# A nanobody against Bacteroidota SecA

This site on the preprotein translocase subunit SecA from Bacteroidota poses a mixed chemical problem. Leucines and aromatic rings lie among charged side chains and exposed backbone, so a binder must cover nonpolar surface without stranding polar groups. Every structure here is predicted, and every binding outcome is inferred from those predictions rather than measured.

Target: MLENSCYCCSGKAFEICCQPFLRGNRTPLIPEELMRSRYTAYVLANVDYLLETTLPSKRELYSRREIERWAKNSHWQKLEIIETEENIVMFKAYYRDKKLRPFVHYERSVFEQQEGKWYYADGTIIE

Starting nanobody: EVQLVESGGGVVQPGGSLRLSCVASRIDFDSAAMAWYRQTPGNQRDWLATITSGGNTRYADSVKGRFTVSRDNAKNTVYLQMNSLRPEDTALYYCRDIIKDYWGQGTLVTVSS

The two are predicted to dock like this:
Amino acid sequence: MLENSCYCCSGKAFEICCQPFLRGNRTPLIPEELMRSRYTAYVLANVDYLLETTLPSKRELYSRREIERWAKNSHWQKLEIIETEENIVMFKAYYRDKKLRPFVHYERSVFEQQEGKWYYADGTIIE
Amino acid sequence: EVQLVESGGGVVQPGGSLRLSCVASRIDFDSAAMAWYRQTPGNQRDWLATITSGGNTRYADSVKGRFTVSRDNAKNTVYLQMNSLRPEDTALYYCRDIIKDYWGQGTLVTVSS
Repeated sequence: MLENSCYCCSGKAFEICCQPFLRGNRTPLIPEELMRSRYTAYVLANVDYLLETTLPSKRELYSRREIERWAKNSHWQKLEIIETEENIVMFKAYYRDKKLRPFVHYERSVFEQQEGKWYYADGTIIE
Repeated sequence: EVQLVESGGGVVQPGGSLRLSCVASRIDFDSAAMAWYRQTPGNQRDWLATITSGGNTRYADSVKGRFTVSRDNAKNTVYLQMNSLRPEDTALYYCRDIIKDYWGQGTLVTVSS
């Protein structure tokens, strides 16, 4: 039985999966790694990591307070990677709100590379 | 400098209870994800429980139902309530900021008749 498995549902232990990215010891090498680490950041309510990994020119479009509220008020259950293609990741994030009502956040995320680092650039909600 | 200071360890009989505290200084505690670990001589530290900044908790199977992690952000403190203690729970207990990777120095718990 794998103790302390990574929140991103990769099947790996947290300490060798997302934790190195969150603490800054490693940089994600592909968009999927970045997406998994950002999901884990939501689970842990690590708002700094979410902003730091957002494309610098687009950070002003995001409210720190709104990100924090969603991260902290959600009971995150599961991440499912649906499809990856070059700089695109499609995923479903399953969560429940404070009243335990289930939701699925289905997103097509676009990532960009600047100076050798991947950043989250944009996302389209799929209904 | 960041300091995590555990306290509340001691000697207790099997079946007893203890509450450990970890007081954090010079960190943004409200945003921190905190965890408890324990270590016996010659072994790696074993993860026990995590509490996120939003208050969500996760436990190792070996302590689920017996241990409860909680936090008091006004006191910059994370707690580990340990009930139904067993001799195999004897260990040095550490708290950790799992994002910034800071560790306390540990507090000893001995469960012995």

Numbering runs sequentially along each chain and follows no antibody scheme. Initially, binder A33, T52, I98 and I99 gather around target L44. Binder R58 meets the target's N-terminal loop, while binder R96 and D101 pair with target E15 and R23, respectively. Each mutant is compared with the parent sequence, the best design up to that point.

## CDR3 near target L22 and R23

If I99V is introduced, the predicted verdict for binding is improvement. This CDR3 side chain loses one carbon and trades its contact with target L44 for one with the helical L22, which may suit its compact shape. V99 is carried forward.

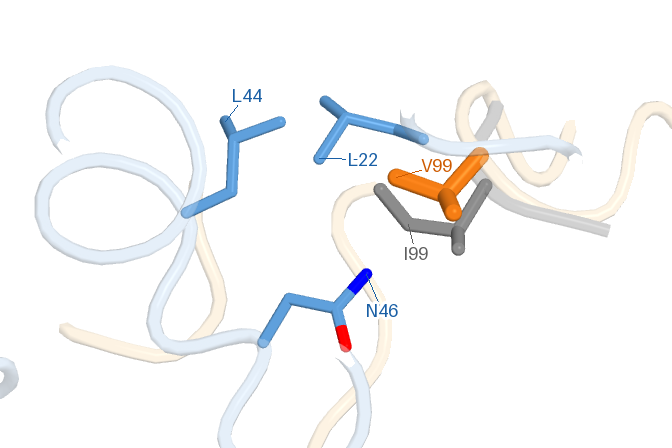
I99V beside target L22, L44 and N46, with the old side chain gray, the new one orange and target residues blue. Each close-up shows one of several predicted models, with close polar atoms joined by dashes; some don't hold up in repeat predictions, and the text doesn't count them.

For the D101Y mutant, we expect weaker binding than the parent's. Tyrosine cannot keep the CDR3 aspartate's salt bridge to target R23. The nanobody docks differently, with Y101 hydrogen-bonding to target Y62 and Y120, so the charge pair may help position it.

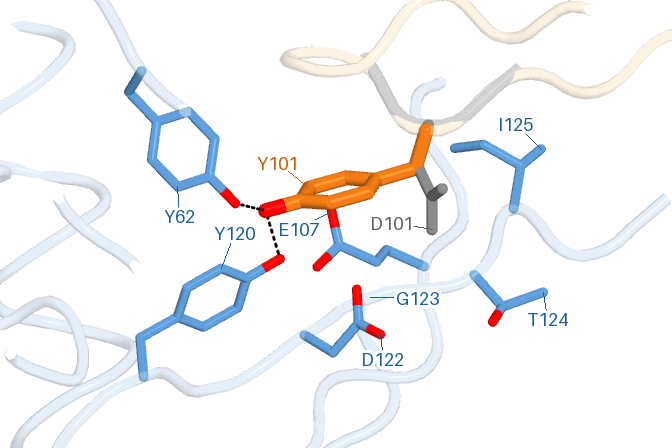
D101Y near target Y62, E107 and Y120, with the parent overlaid on the mutant's pose.

## CDR1 and CDR2 around target Y7 and L44

The sequence containing T50V is predicted to bind more loosely. In CDR2, threonine grazes target N4 and Y7, and valine only Y7. Binder I98 gains contact with Y7, but R58 loses its bond to the target S5 backbone, suggesting that the hydroxyl supports neighboring polar contacts.

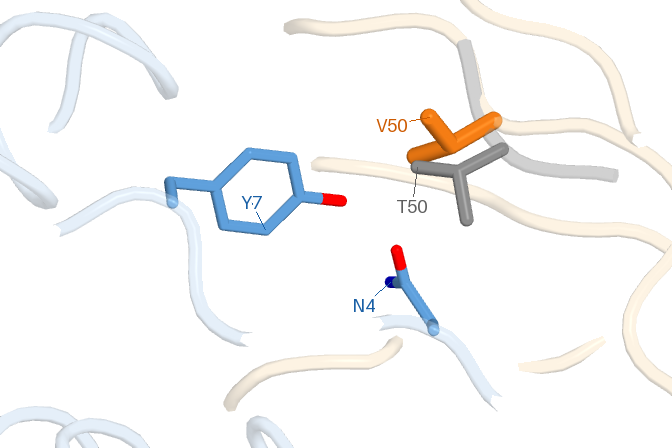
T50V beside target N4 and Y7.

Set against the parent, S53E is computed to bind far worse. The CDR2 serine hydrogen-bonds to the backbone of target L44, whereas the mutant cannot be placed reliably. A longer, charged side chain probably fits this spot poorly.

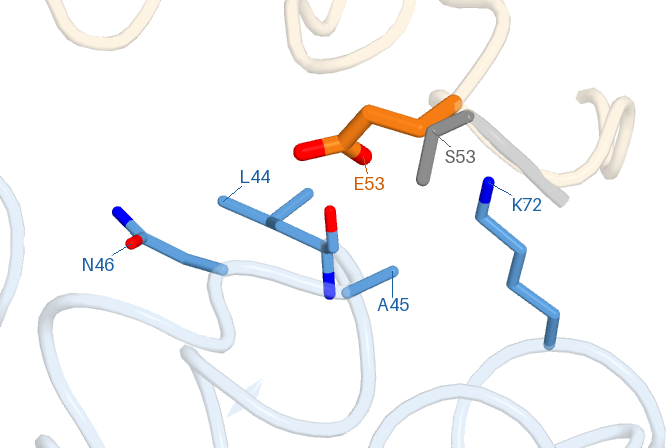
S53E with target L44, A45, N46 and K72.

Modelling suggests that A33N enhances recognition of the target. The CDR1 asparagine keeps alanine's packing against target L44 and adds a hydrogen bond to its backbone. That apparently outweighs binder I98 losing contact with the same leucine, and N33 joins the parent sequence.

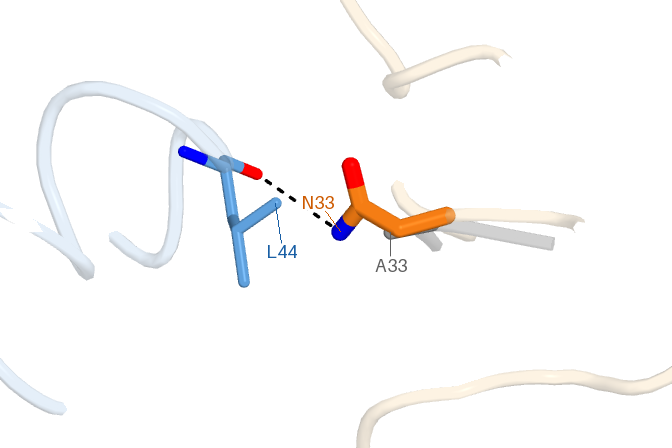
A33N beside target L44.

Introduced into the parent, D30E produces essentially no change in predicted binding. A hydrogen bond from the CDR1 backbone to target K72 gives way to a glancing contact, so it probably contributes little. The parent keeps D30.

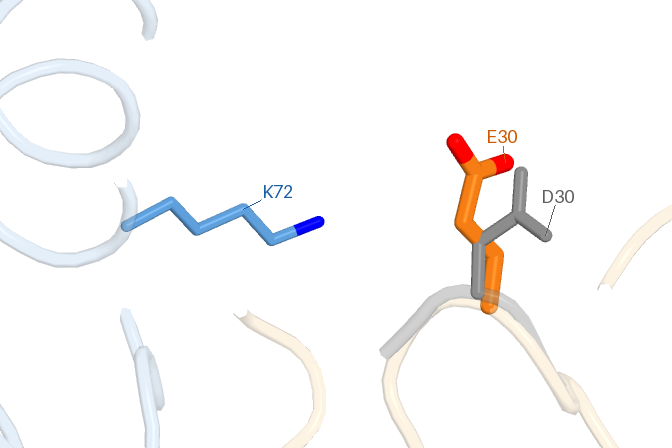
D30E beside target K72.

If R58K is introduced, the predicted result is severe impairment. Lysine preserves the charge and the hydrogen bonds from CDR2 to target N4 and the S5 backbone, but no longer lies against Y7. Arginine's flat guanidinium group may suit that ring as an amine cannot.

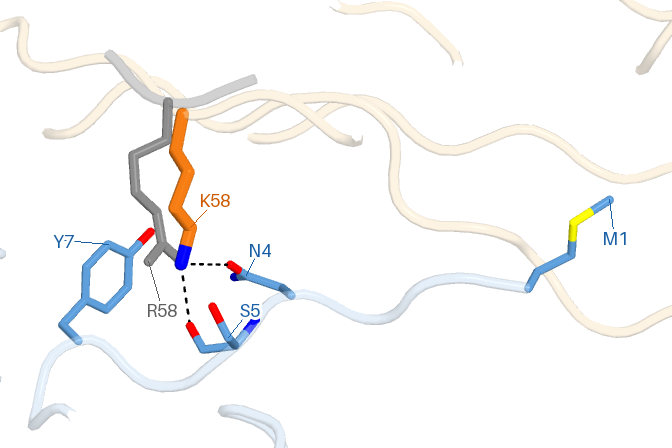
R58K with target M1, N4, S5 and Y7.

## CDR3 across target F14, E15 and L22

For V99T/D101F, we expect much weaker binding than the parent's. These substitutions put a hydroxyl where valine meets target L22 and remove the charge paired with target R23. No reliable binding mode emerges, and the loss cannot be assigned to either alone.

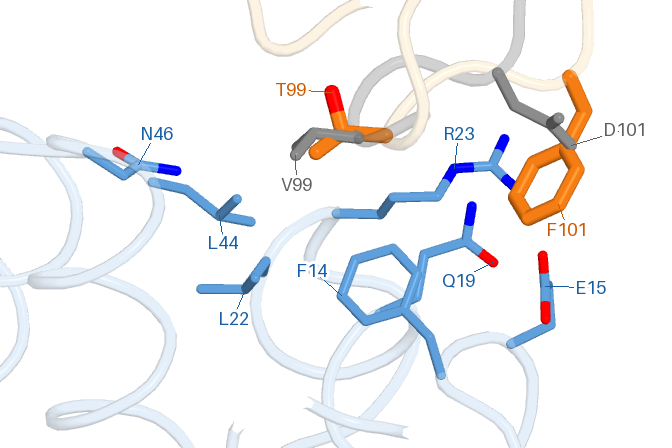
V99T/D101F overlaid on the parent's pose, near target L22, R23 and L44.

The sequence containing V99F is predicted to bind far more loosely. The ring reaches target F14 and L44 as well as L22, but binder Y37 and R96 lose their bonds to target E15, and binder S53 releases the L44 backbone. The added bulk seems to pry polar partners apart.

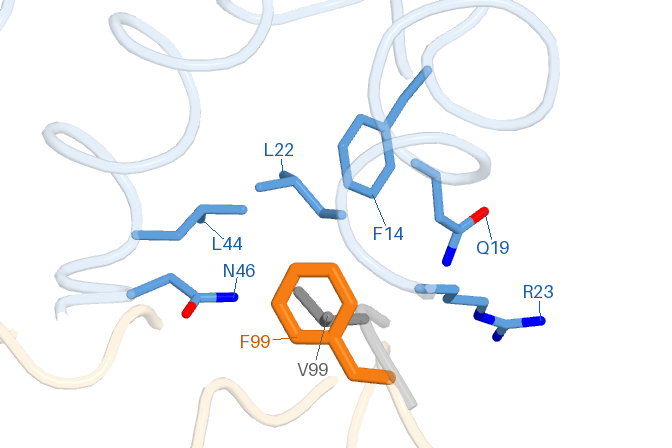
V99F among target F14, L22 and L44.

Set against the parent, R96N/V99I shows superior predicted binding. Binder N96 only brushes target R23 and gives up the salt bridge to E15, while the restored I99 spans target L22 and L44. The binder I98 backbone gains a bond to R23, although binder Y37 and N56 lose theirs to target E15 and H75.

Removing a positive charge near R23 may help, as may the broader packing, but neither substitution is tested alone in this background. Both are carried forward.

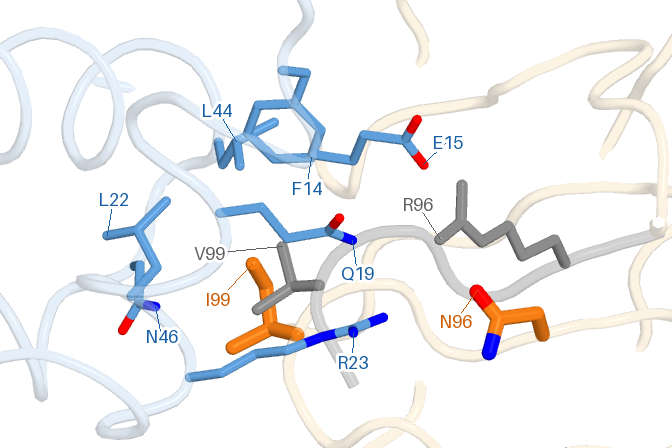
R96N/V99I with target E15, L22, R23 and L44.

## CDR2 and CDR3 by the target's aromatic residues

Modelling suggests that R58L/N96G greatly hinders recognition. Leucine still touches target Y7 but lacks arginine's hydrogen bonds to N4 and S5, and glycine makes no lasting contact. The nanobody shifts, and target R23 loses both its bond to binder I98 and its packing with D101. Either substitution could be responsible.

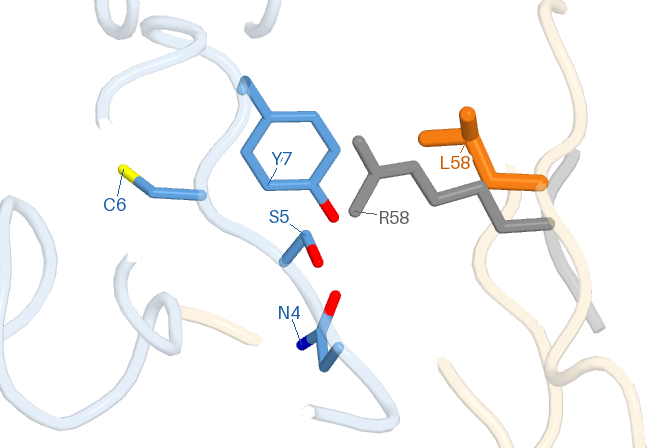
R58L beside target N4, S5, C6 and Y7.

Introduced into the parent, R58F produces a predicted loss in binding. Phenylalanine rests against target Y7 but cannot hydrogen-bond to N4 or S5, and binder D30 loses its bond to target K72. Together with R58K, this suggests that the position needs both ring packing and hydrogen bonding.

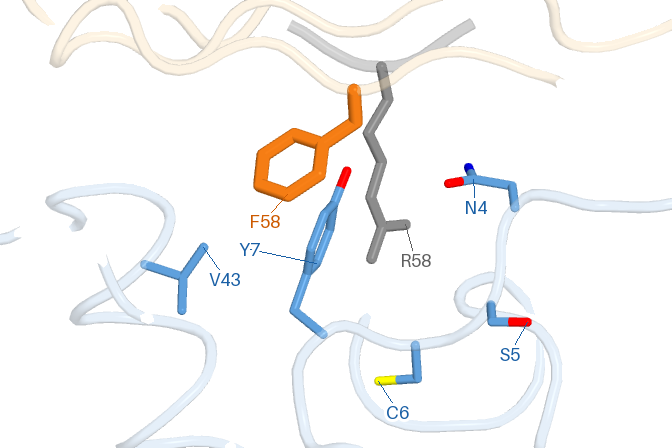
R58F with target N4, S5, Y7 and V43.

If T52F is introduced, the prediction is a large impairment. Threonine packs against target L44, and the ring extends this to Y7 and V43. Binder N56 and R58 gain hydrogen bonds, but S53 loses its hold on the L44 backbone. As with V99F, bulk may disturb a close fit.

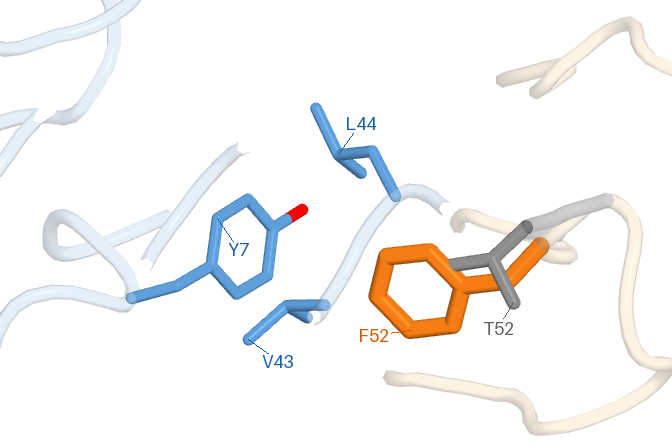
T52F among target Y7, V43 and L44.

For R58L/I98D, we expect far weaker binding than the parent's, and no dependable complex is predicted. Arginine's hydrogen-bond donors disappear, and a carboxylate replaces the isoleucine that covers target F14. Both changes are plausibly costly, but their effects cannot be separated.

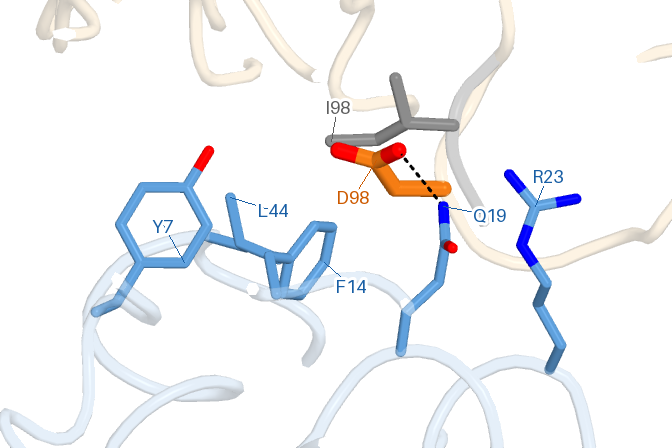
I98D with target F14, Q19 and R23.

The sequence containing R58V/I98L is predicted to bind much more loosely. Binder L98 retains the contacts with target F14, Q19 and R23, whereas V58 merely grazes target Y7 and loses the N4 and S5 bonds. Binder I99 also leaves target L44, and new contacts from D46, W47 and T50 do not compensate. The contacts implicate position 58 without clearing L98.

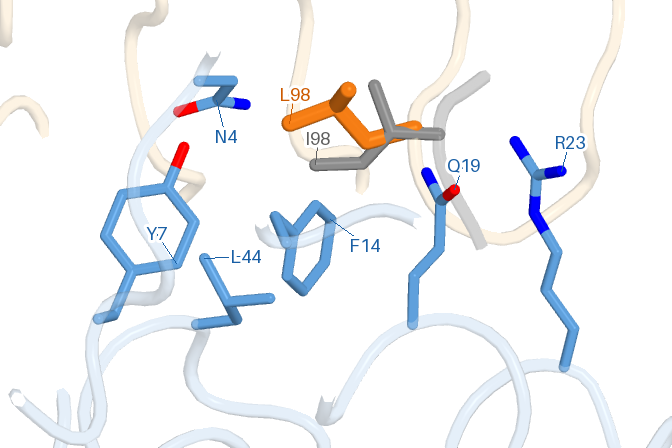
I98L with target Y7, F14, Q19 and R23.

## The interface around target R23

Set against the parent, T50V/D97K is computed to be greatly inferior, with no trustworthy placement on the target. Both original residues make only light contact. T50V is unfavorable alone in an earlier parent, and lysine at binder position 97 may add repulsion from target R23.

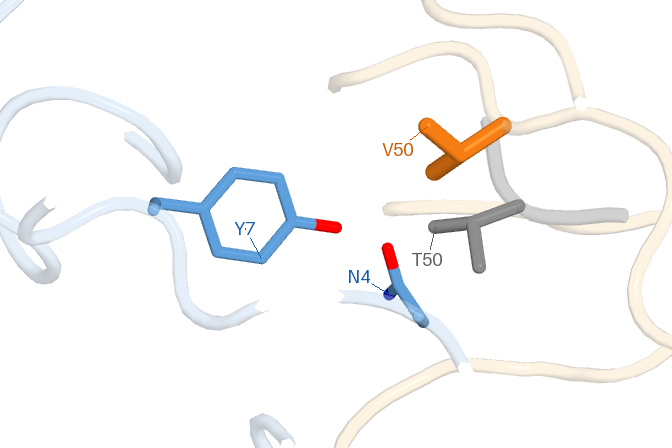
T50V near target N4 and Y7.

Modelling suggests that D30S/D101E hinders recognition. Binder S30 loses the bond to target K72, while E101 keeps the salt bridge to target R23 and N96 gains a hydrogen bond there. Binder T52, S53 and I99 all lose contacts with target L44. The longer acid may nudge the nanobody away, though neither substitution is isolated.

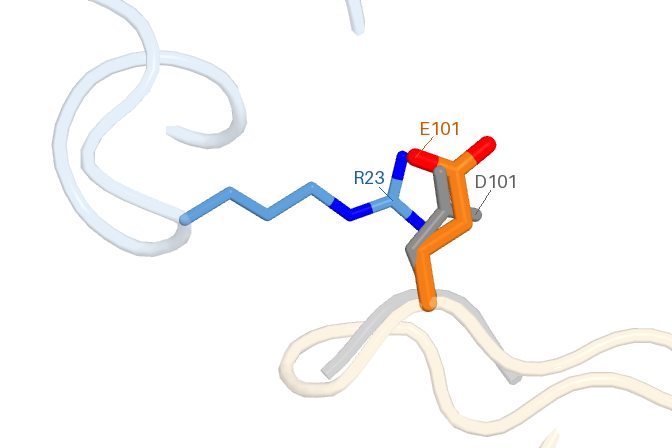
D101E beside target R23.

## The whole interface

The best design carries A33N/R96N, with position 99 back at isoleucine. Its interface is modelled with confidence, and its predicted binding is far better than the starting nanobody's.

Final sequence: EVQLVESGGGVVQPGGSLRLSCVASRIDFDSANMAWYRQTPGNQRDWLATITSGGNTRYADSVKGRFTVSRDNAKNTVYLQMNSLRPEDTALYYCNDIIKDYWGQGTLVTVSS

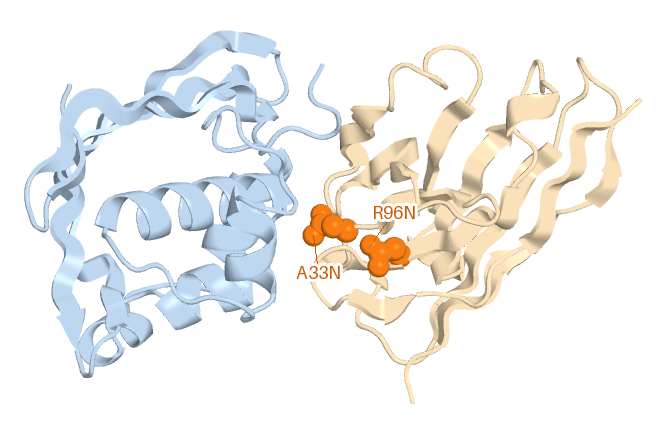
The final complex, with the target pale blue, the binder pale orange and side chains that differ from the start as orange spheres.

The predictions favor a binder that surrounds target L44 with modestly sized side chains: N33 and S53 to hydrogen-bond to its backbone, and T52 to pack against it. At binder position 58 they favor arginine, the only residue tried that both bonds to target N4 and S5 and lies against Y7.

In CDR3, they favor I98 against target F14, with its backbone bonded to Q19 and R23, and a branched aliphatic residue at 99 against target L22. Binder D101 supplies the countercharge for R23. Neutral N96 works alongside I99, so the salt bridge to target E15 appears dispensable.

The predictions disfavor aromatic bulk at binder positions 52, 99 and 101, glutamate at 53 and valine at 50. New charges at 97 or 98 are also suspect, though tested only in pairs. Extra nonpolar contact appears to be a poor trade here when it costs a hydrogen bond to the target's backbone.